Interviewer: The target is L-rhamnose mutarotase from Elsinoe: MSSPKRVCQIVRLKPETFAEYKKIHDEIWPEVLEAIKTVNIGDYSIFLDERDHTLIGVFKYFGNDFDGDMAKFRQNPSMQKWWKITDDMQDTLVKGSTGSTDEKGWWVNLPELFRLE

The starting antibody Fv is: VH: QVQLVQSGAEVKKPGASVKVSCKASGYDGTNHSSSWVRQAPGQGIEWMGWIYSNSERTNYAQKVQGRVTMTTDRSTSTAYMDLRSLRSDDTAVYYCARYVRQPIEPGGYRDSQYVWGQGTTVTVSS VL: DVVMTQSPLSLPVTLGQPASISCRSSQSLQYEYLSDFLNWFQQRPGQSPRRLIYKASNRDSGVPDRFSGSGSGTDFTLKISRVEAEDVGFYYCMQFLQAPFTFGGGTKVEIK

Co-folded model of the target and the binder:
Amino acid sequence: MSSPKRVCQIVRLKPETFAEYKKIHDEIWPEVLEAIKTVNIGDYSIFLDERDHTLIGVFKYFGNDFDGDMAKFRQNPSMQKWWKITDDMQDTLVKGSTGSTDEKGWWVNLPELFRLE
Amino acid sequence: QVQLVQSGAEVKKPGASVKVSCKASGYDGTNHSSSWVRQAPGQGIEWMGWIYSNSERTNYAQKVQGRVTMTTDRSTSTAYMDLRSLRSDDTAVYYCARYVRQPIEPGGYRDSQYVWGQGTTVTVSS
Amino acid sequence: DVVMTQSPLSLPVTLGQPASISCRSSQSLQYEYLSDFLNWFQQRPGQSPRRLIYKASNRDSGVPDRFSGSGSGTDFTLKISRVEAEDVGFYYCMQFLQAPFTFGGGTKVEIK
């Protein structure tokens, strides 16, 4: 059996929103945690590189149908409410995207160049 | 170039309300926060709160909590600050401010700008 | 709330001489490995405030090289290496690590 898929993705943080961004994640909604688990995402961290104000999201995916699970994730009503808030705190690197629910994407995925189990 | 243009000066009596507008022109008009501060005559700057344009999520300073409502109208790129039950110590110049980041082609962003409105004088007197 | 204390409150300076403004916070403005959440603003007479320095030491675009910010934790300094006539006005520090965001009381810079 293959190792879990590892995802690394980036978006920019509006610098003035750091305090609220940290607070809302410290007080993350239970329904958001449930939604994340439901689509087989775990071991999820968000890091900040202050040089460009880049948020770096890293997680493991334990499911069998990544694209199918991400499609369900985008349609989850709790996630859509959550992203309406967090999208306001972020600047996307995806041209023309209107938000996290846009099929163009919002966070940019990065390739994995090295893995040690 | 983003500019913030605020509504004109107001003279009010104690107990009244005031609603100050702050309209962005230029590139701005989406997913931005608006901050509101005030400066009483001869005094320093006091933060009143902020609002996000899309979610309308707010955070108000304790001193004005319960008397202030901040709203936005995304279609006109305008933020509003409504302060009720005015007192003489609410006499101040009220400013809106926004953090603005403009995209840089290809695929980058310009350095951020922190843009202030011109200020709105509110005088509360008997 | 984070209390911001500036000194001096009034700073008369001679044209061409350096000026230094101090800002102290009641608690650290540093979060882990990040630069400190402290901005400096200039307010010229009759004008809106203008940001000079972002996150303690980063000069905003269009701000002359004579302005510099330094310090960390709870102690911060804004320096003007050679004061010019257009530098007259008030200078404020502001913390934005946690709400409510709070300003120092201001420092009036004026020409002797």
């Amino acid at each position: 059996m293959s190792s879990p898929k590892r995802v690394c993705q980036i978006v920019r943080l509006k610098p003035e929103t750091f305090a609220e961004y940290k607070k809302i994640h410290d007080e993350i909604w239970p329904e958001v945690l449930e939604a994340i688990k439901t689509v087989n995402i775990g071991d999820y961290s968000i890091f900040l590189d202050e040089r460009d104000h880049t948020l770096i999201g890293v997680f493991k995916y334990f499911g069998n149908d990544f694209d199918g699970d991400m499609a369900k994730f985008r349609q989850n009503p709790s996630m859509q409410k959550w992203w309406k808030i967090t999208d306001d705190m972020q600047d996307t690197l995806v041209k023309g995207s209107t938000g996290s629910t846009d099929e163009k994407g919002w966070w940019v995925n990065l390739p994995e160049l090295f893995r040690l189990e | 170039q983003v500019q913030l243009v605020q509504s004109g000066a107001e003279v009010k009596k104690p107990g009244a309300s005031v609603k100050v507008s702050c309209k962005a022109s230029g590139y701005d008009g989406t997913n931005h926060s608006s901050s509101w501060v005030r400066q009483a005559p001869g005094q320093g700057i006091e933060w009143m709160g902020w609002i996000y344009s899309n979610s309308e999520r707010t955070n108000y300073a304790q001193k004005v909590q319960g008397r202030v409502t901040m709203t936005t109208d995304r279609s006109t790129s305008t933020a509003y600050m409504d302060l009720r039950s005015l007192r003489s110590d609410d006499t101040a110049v009220y400013y809106c401010a926004r953090y603005v980041r403009q995209p840089i082609e290809p695929g980058g962003y310009r350095d951020s700008q922190y843009v202030w409105g011109q200020g709105t004088t509110v005088t509360v007197s008997s | 709330d984070v209390v911001m204390t500036q000194s001096p409150l009034s700073l008369p300076v001679t044209l061409g001489q350096p000026a230094s403004i101090s800002c102290r916070s009641s608690q650290s403005l540093q979060y882990e490995y990040l630069s400190d959440f402290l901005n400096w603003f200039q307010q010229r007479p009759g004008q809106s405030p203008r940001r000079l320095i972002y996150k303690a030491s980063n000069r905003d675009s269009g701000v002359p090289d004579r302005f510099s910010g330094s310090g960390s934790g709870t102690d911060f300094t804004l320096k003007i290496s050679r004061v010019e006539a257009e530098d007259v006005g008030f200078y404020y520090c502001m913390q934005f690590l946690q709400a409510p965001f709070t300003f120092g009381g201001g420092t009036k810079v004026e020409i002797k």

Where do they meet?

Designer: VH faces target Lys14 to Glu20 and Lys84 to Asp91, while VL covers Phe18 and Glu50. These structures and binding effects are predictions, and experiments might show otherwise. Numbering is sequential along each chain; antibody residues carry VH or VL, and unlabelled residues are the target's. Each design is compared with the reference, the best so far.

Interviewer: What does VH p.Ser55Asp/p.Arg101Ala do?

Designer: The serine hydrogen-bonds to Asp88, and the arginine forms a salt bridge with Asp91. The design comes out far behind in the prediction, with no reliable placement on the target. Putting an acid beside Asp88 and removing a charge pair could both hurt.

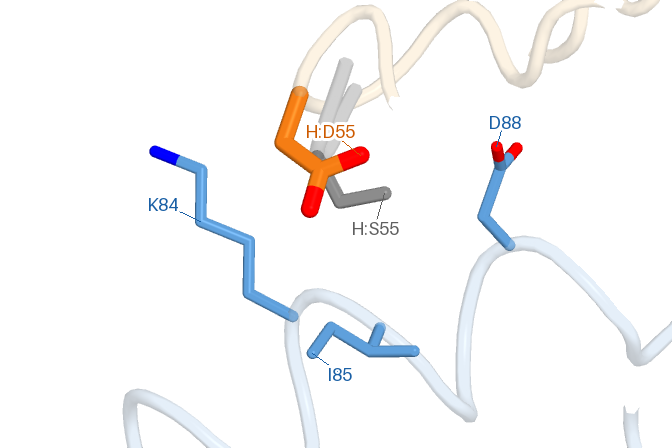
VH p.Ser55Asp near Lys84, Ile85 and Asp88, with the old side chain gray, the new orange and target residues blue. In every panel, a dashed line is a polar contact in that particular model; the text counts only contacts that most of the models share.

Interviewer: And VL p.Lys55Tyr/p.Phe101Ile?

Designer: The lysine pairs with Glu50; the phenylalanine grazes Glu16 and Ala19. Together the mutations are predicted to impair binding. The isoleucine skims Glu16, and the tyrosine rests against Glu50 and His53, probably a poor exchange for a salt bridge.

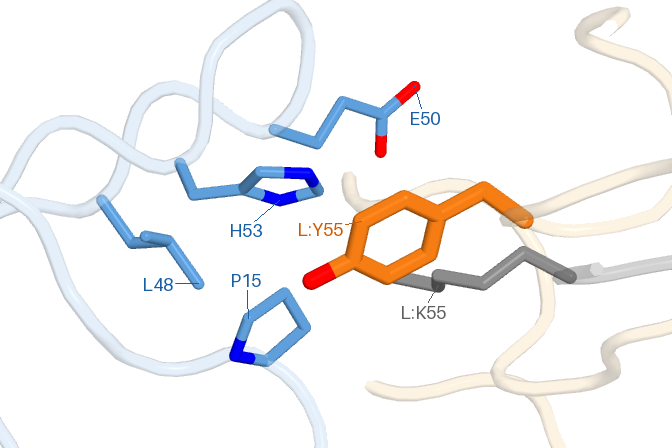
VL p.Lys55Tyr near Glu50 and His53.

Interviewer: What about VH p.Tyr109Gly/VL p.Leu97Phe?

Designer: The tyrosine brushes Arg12, and the leucine meets Phe18. The prediction is about level, so the reference stays. Glycine makes no lasting contact and phenylalanine only grazes Ala19, suggesting neither original contact is essential.

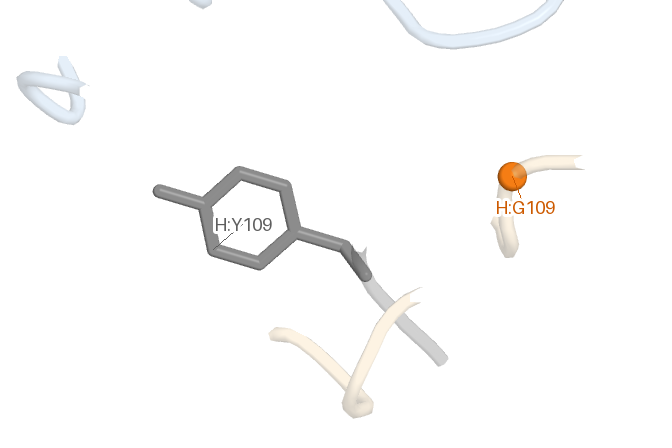
VH p.Tyr109Gly, with the old binder overlaid on the new pose.

Interviewer: And VH p.Tyr52Phe/p.Ser55Thr?

Designer: The tyrosine lies against Thr17, Asp88 and Met89; the serine touches Lys84 and Ile85 while bonding to Asp88. Predicted binding hardly changes, and neither mutation is kept. Both new residues still reach Asp88, but phenylalanine loses Met89, and threonine loses Lys84, Ile85 and the backbone bond. The contacts don't explain the tie.

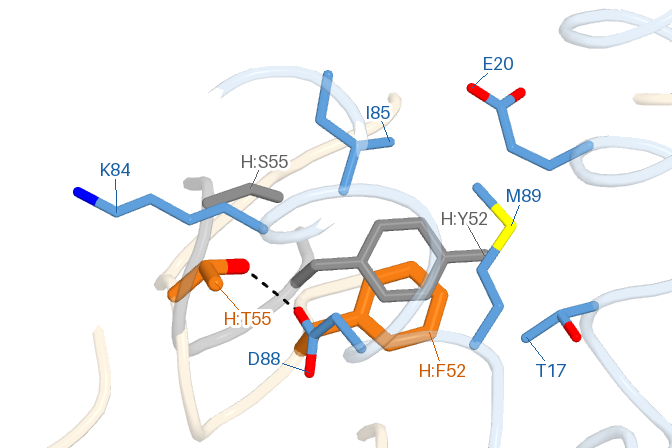
VH p.Tyr52Phe/p.Ser55Thr near Thr17, Asp88 and Met89.

Interviewer: How does VL p.Leu34Tyr fare?

Designer: The leucine nestles against Phe18, Leu48 and Glu50. Its replacement comes out behind in the prediction. Tyrosine keeps those neighbours, but VH Ser33 loses its hydrogen bond to Glu16, so the larger ring may shift the fit.

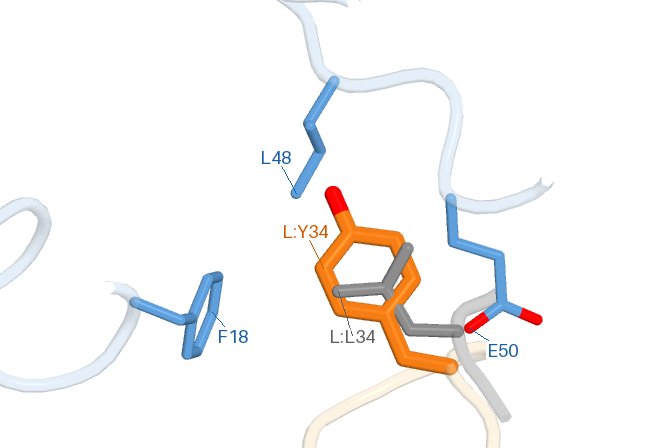
VL p.Leu34Tyr near Phe18, Leu48 and Glu50.

Interviewer: And VH p.Arg101Pro/VL p.Leu34Gly?

Designer: These replace the arginine paired with Asp91 and that same leucine, and are predicted to impair binding. Proline touches Asp91 without a charge, and glycine scarcely reaches Glu50. New contacts elsewhere in the VH loop apparently cannot repay the lost salt bridge and hydrophobic contact.

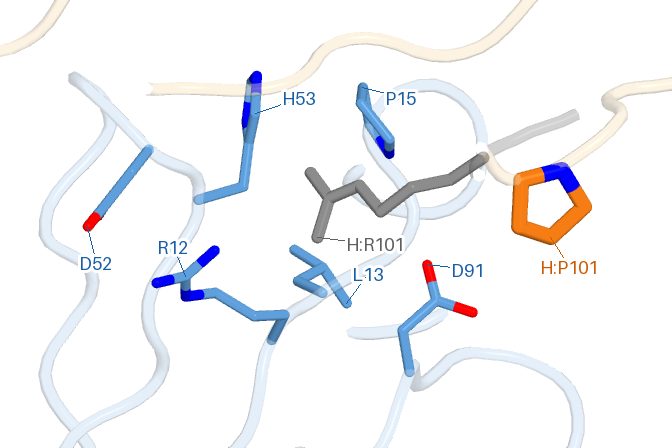
VH p.Arg101Pro near Arg12 and Asp91.

Interviewer: What about VL p.Ser35Val?

Designer: The serine hydrogen-bonds to Glu50 through both backbone and side chain. The prediction puts valine behind. It keeps the backbone bond but offers the carboxylate a nonpolar group in place of a hydroxyl, the likely cost.

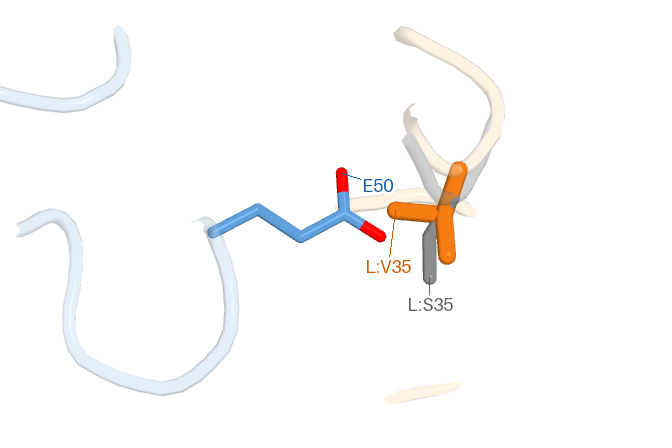
VL p.Ser35Val beside Glu50.

Interviewer: And VH p.Ser112Arg/VL p.Ala99Phe?

Designer: Neither original residue touches the target consistently. This design comes out ahead in the prediction and becomes the reference. The arginine forms a salt bridge with Asp91, though it lies against positive Lys14, and the phenylalanine covers Ala19, Glu20 and Lys23. Larger side chains seem to reach unused surface, but their contributions cannot be separated.

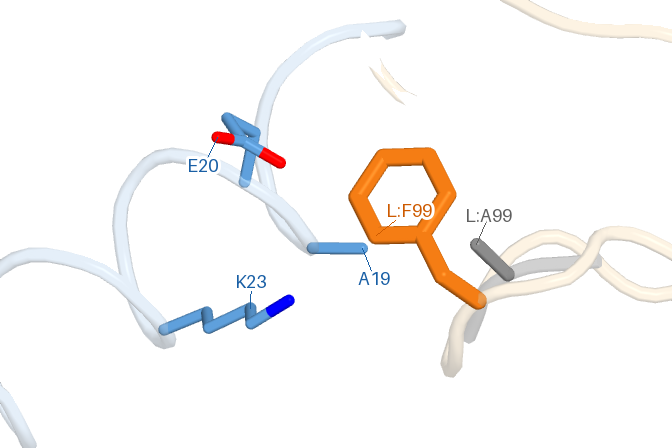
VL p.Ala99Phe near Ala19, Glu20 and Lys23.

Interviewer: What does VH p.Asn54Lys/p.Arg57Tyr do?

Designer: The asparagine touches Lys84 and Asp88; the arginine pairs with Glu20 and meets Ile24 and Ile85. The mutations are predicted to improve binding, and both carry forward. Lysine keeps a backbone bond to Asp88 and bonds to Thr98's backbone. Tyrosine hydrogen-bonds to Glu20 and contacts Ile24, Ile85 and Met89. A ring with a polar tip may suit this mixed patch, though either mutation could be responsible.

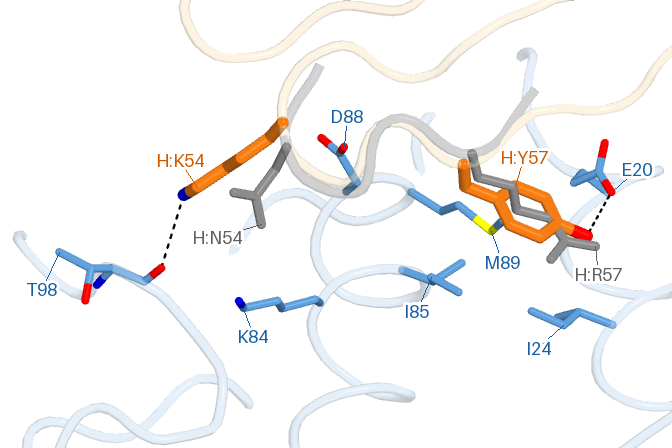
VH p.Asn54Lys/p.Arg57Tyr near Glu20, Asp88, Met89 and Thr98.

Interviewer: And VH p.Tyr52Phe alone?

Designer: Here the tyrosine touches Thr17, Glu20, Asp88 and Met89. Phenylalanine comes out ahead in the prediction and joins the reference. It keeps those neighbours, while VH Trp50 gains contact with Glu20. Perhaps the hydroxyl is costly to bury; in the earlier pairing, the threonine or the different surroundings may mask that benefit.

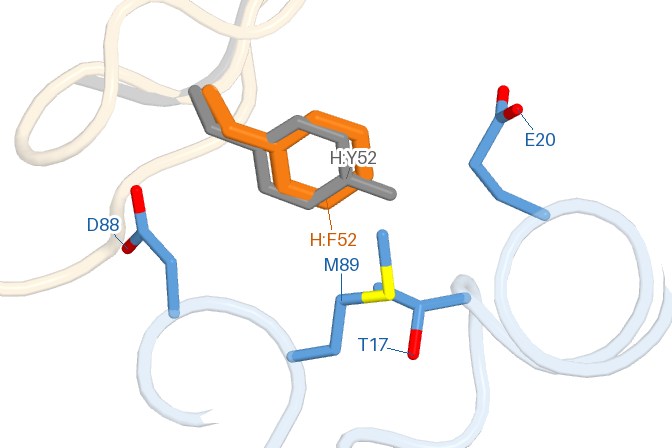
VH p.Tyr52Phe near Thr17, Glu20, Asp88 and Met89.

Interviewer: How about VL p.Ser35Asp/p.Phe101Tyr?

Designer: The serine bonds to Glu50, and the phenylalanine rests on Ala19. The pair is predicted to impair binding severely. Tyrosine still meets Ala19, but aspartate puts a negative charge beside Glu50, making repulsion the likelier cause.

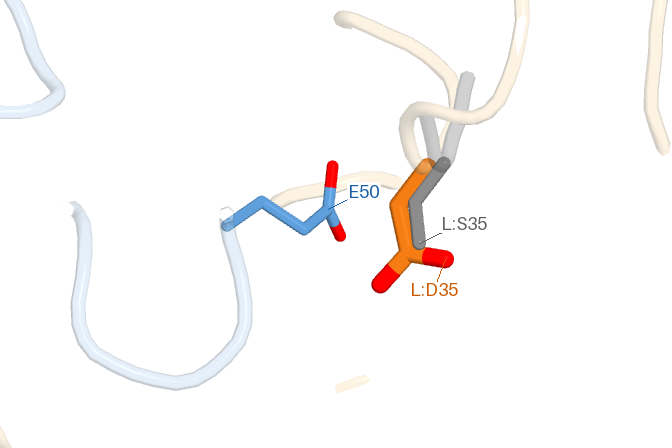
VL p.Ser35Asp beside Glu50.

Interviewer: And VH p.Ser55Leu?

Designer: This serine sits against Lys84 and Ile85, holding Asp88 through backbone and hydroxyl. Leucine falls behind in the prediction. It touches Lys81, Lys84 and Ile85 but loses those hydrogen bonds, which probably matter more than added bulk.

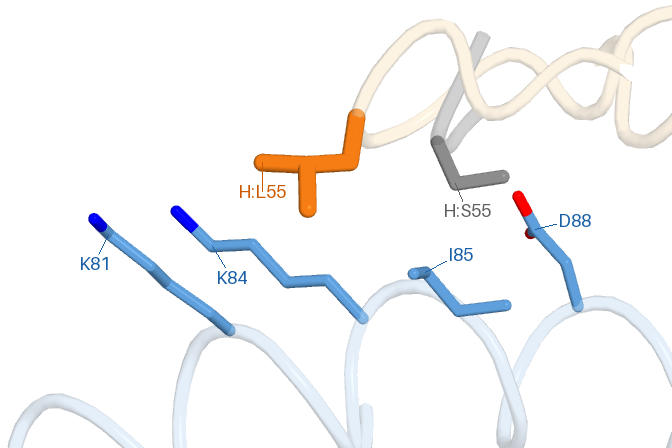
VH p.Ser55Leu near Lys81, Lys84, Ile85 and Asp88.

Interviewer: What about VL p.Ser35Asn/p.Phe99Ala?

Designer: The serine holds Glu50, and the phenylalanine spans Ala19, Glu20 and Lys23. The prediction places this design far behind. Asparagine preserves the bonds to Glu50, whereas alanine merely brushes Glu20. That points to the missing ring, without isolating it.

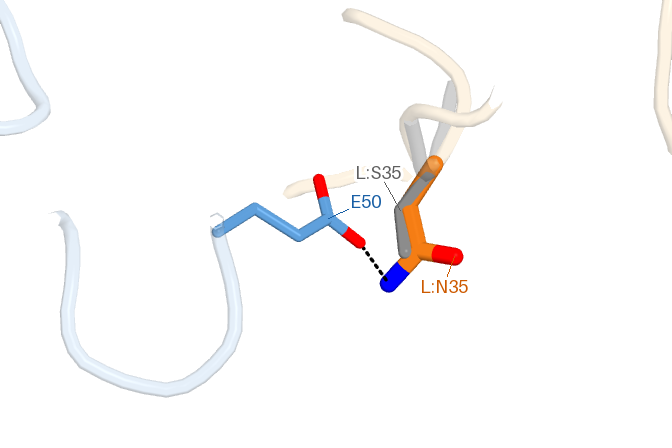
VL p.Ser35Asn beside Glu50.

Interviewer: And VH p.Ser33Thr/p.Tyr57Asn?

Designer: The serine now only grazes Glu16; the tyrosine engages Glu20, Ile24, Ile85 and Met89. These mutations are predicted to impair binding. Threonine remains peripheral. Asparagine keeps the Glu20 bond and Ile85 but loses Ile24 and Met89, suggesting that the ring's hydrophobic reach matters.

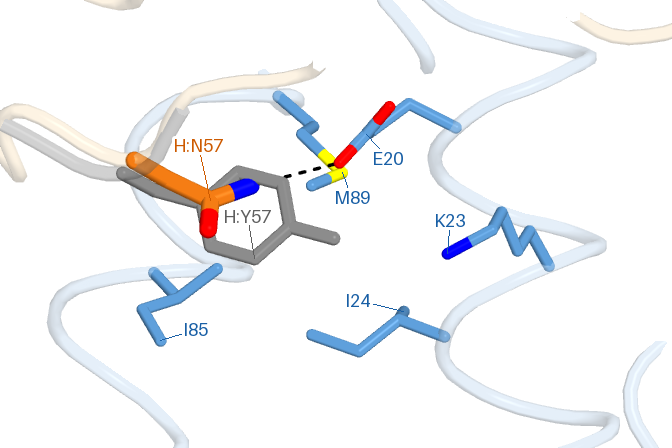
VH p.Tyr57Asn near Glu20, Ile24, Ile85 and Met89.

Interviewer: How does VL p.Leu34Tyr/p.Phe37Leu fare?

Designer: Both original residues touch Phe18, the leucine also Leu48 and Glu50. The design comes out behind in the prediction. Those contacts persist and tyrosine bonds to His53, but VL Lys55 loses its salt bridge to Glu50, perhaps through crowding.

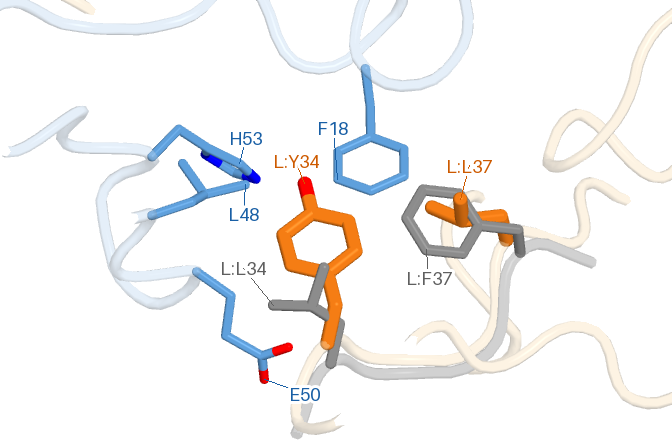
VL p.Leu34Tyr/p.Phe37Leu near Phe18, Glu50 and His53.

Interviewer: And VH p.Phe52Met/VL p.Leu34Tyr?

Designer: The phenylalanine spans Thr17, Glu20, Asp88 and Met89; the leucine meets Phe18, Leu48 and Glu50. The combination is predicted to impair binding greatly. Methionine loses Thr17 and Glu20, while tyrosine adds a bond to Leu48's backbone. Losing the flat VH ring may compound a VL mutation already unfavorable alone.

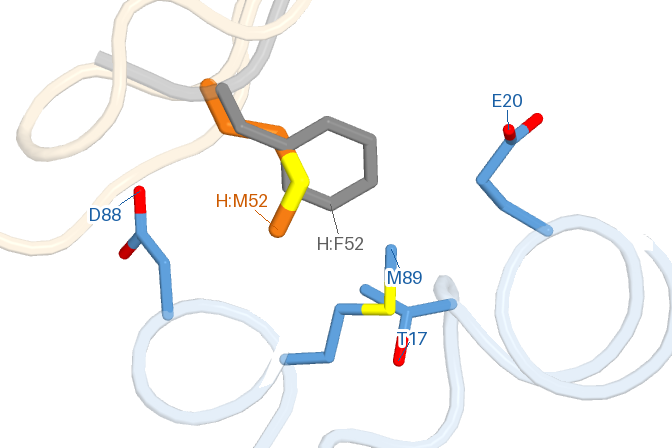
VH p.Phe52Met near Thr17, Glu20, Asp88 and Met89.

Interviewer: Which design is best overall?

Designer: The one carrying VH p.Tyr52Phe/p.Asn54Lys/p.Arg57Tyr/p.Ser112Arg and VL p.Ala99Phe, which comes out far ahead of the start in the prediction: VH: QVQLVQSGAEVKKPGASVKVSCKASGYDGTNHSSSWVRQAPGQGIEWMGWIFSKSEYTNYAQKVQGRVTMTTDRSTSTAYMDLRSLRSDDTAVYYCARYVRQPIEPGGYRDRQYVWGQGTTVTVSS VL: DVVMTQSPLSLPVTLGQPASISCRSSQSLQYEYLSDFLNWFQQRPGQSPRRLIYKASNRDSGVPDRFSGSGSGTDFTLKISRVEAEDVGFYYCMQFLQFPFTFGGGTKVEIK

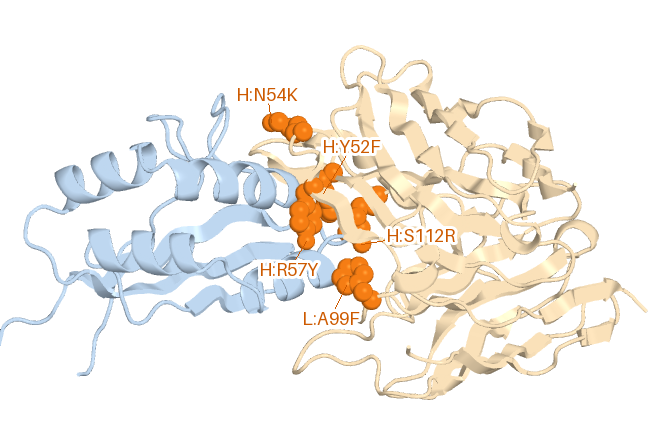
The final complex, with the target pale blue, the binder pale orange and mutated side chains as orange spheres.

Interviewer: What does this target want from a binder?

Designer: The predictions favor aromatic rings against its helices: VH Phe52 and VH Tyr57 around Glu20 and Met89, and VL Phe99 over Ala19 and Lys23. Of these, only VH Phe52 shows its gain as a single mutation. They also favor small hydrogen-bond donors at the acids, VH Ser55 for Asp88 and VL Ser35 for Glu50, supported by salt bridges from VH Arg101 to Asp91 and VL Lys55 to Glu50. Beside Phe18, they prefer the medium-sized, nonpolar VL Leu34 to tyrosine. They argue against placing acids beside Asp88 or Glu50, making either serine hydrophobic, or stripping away those rings.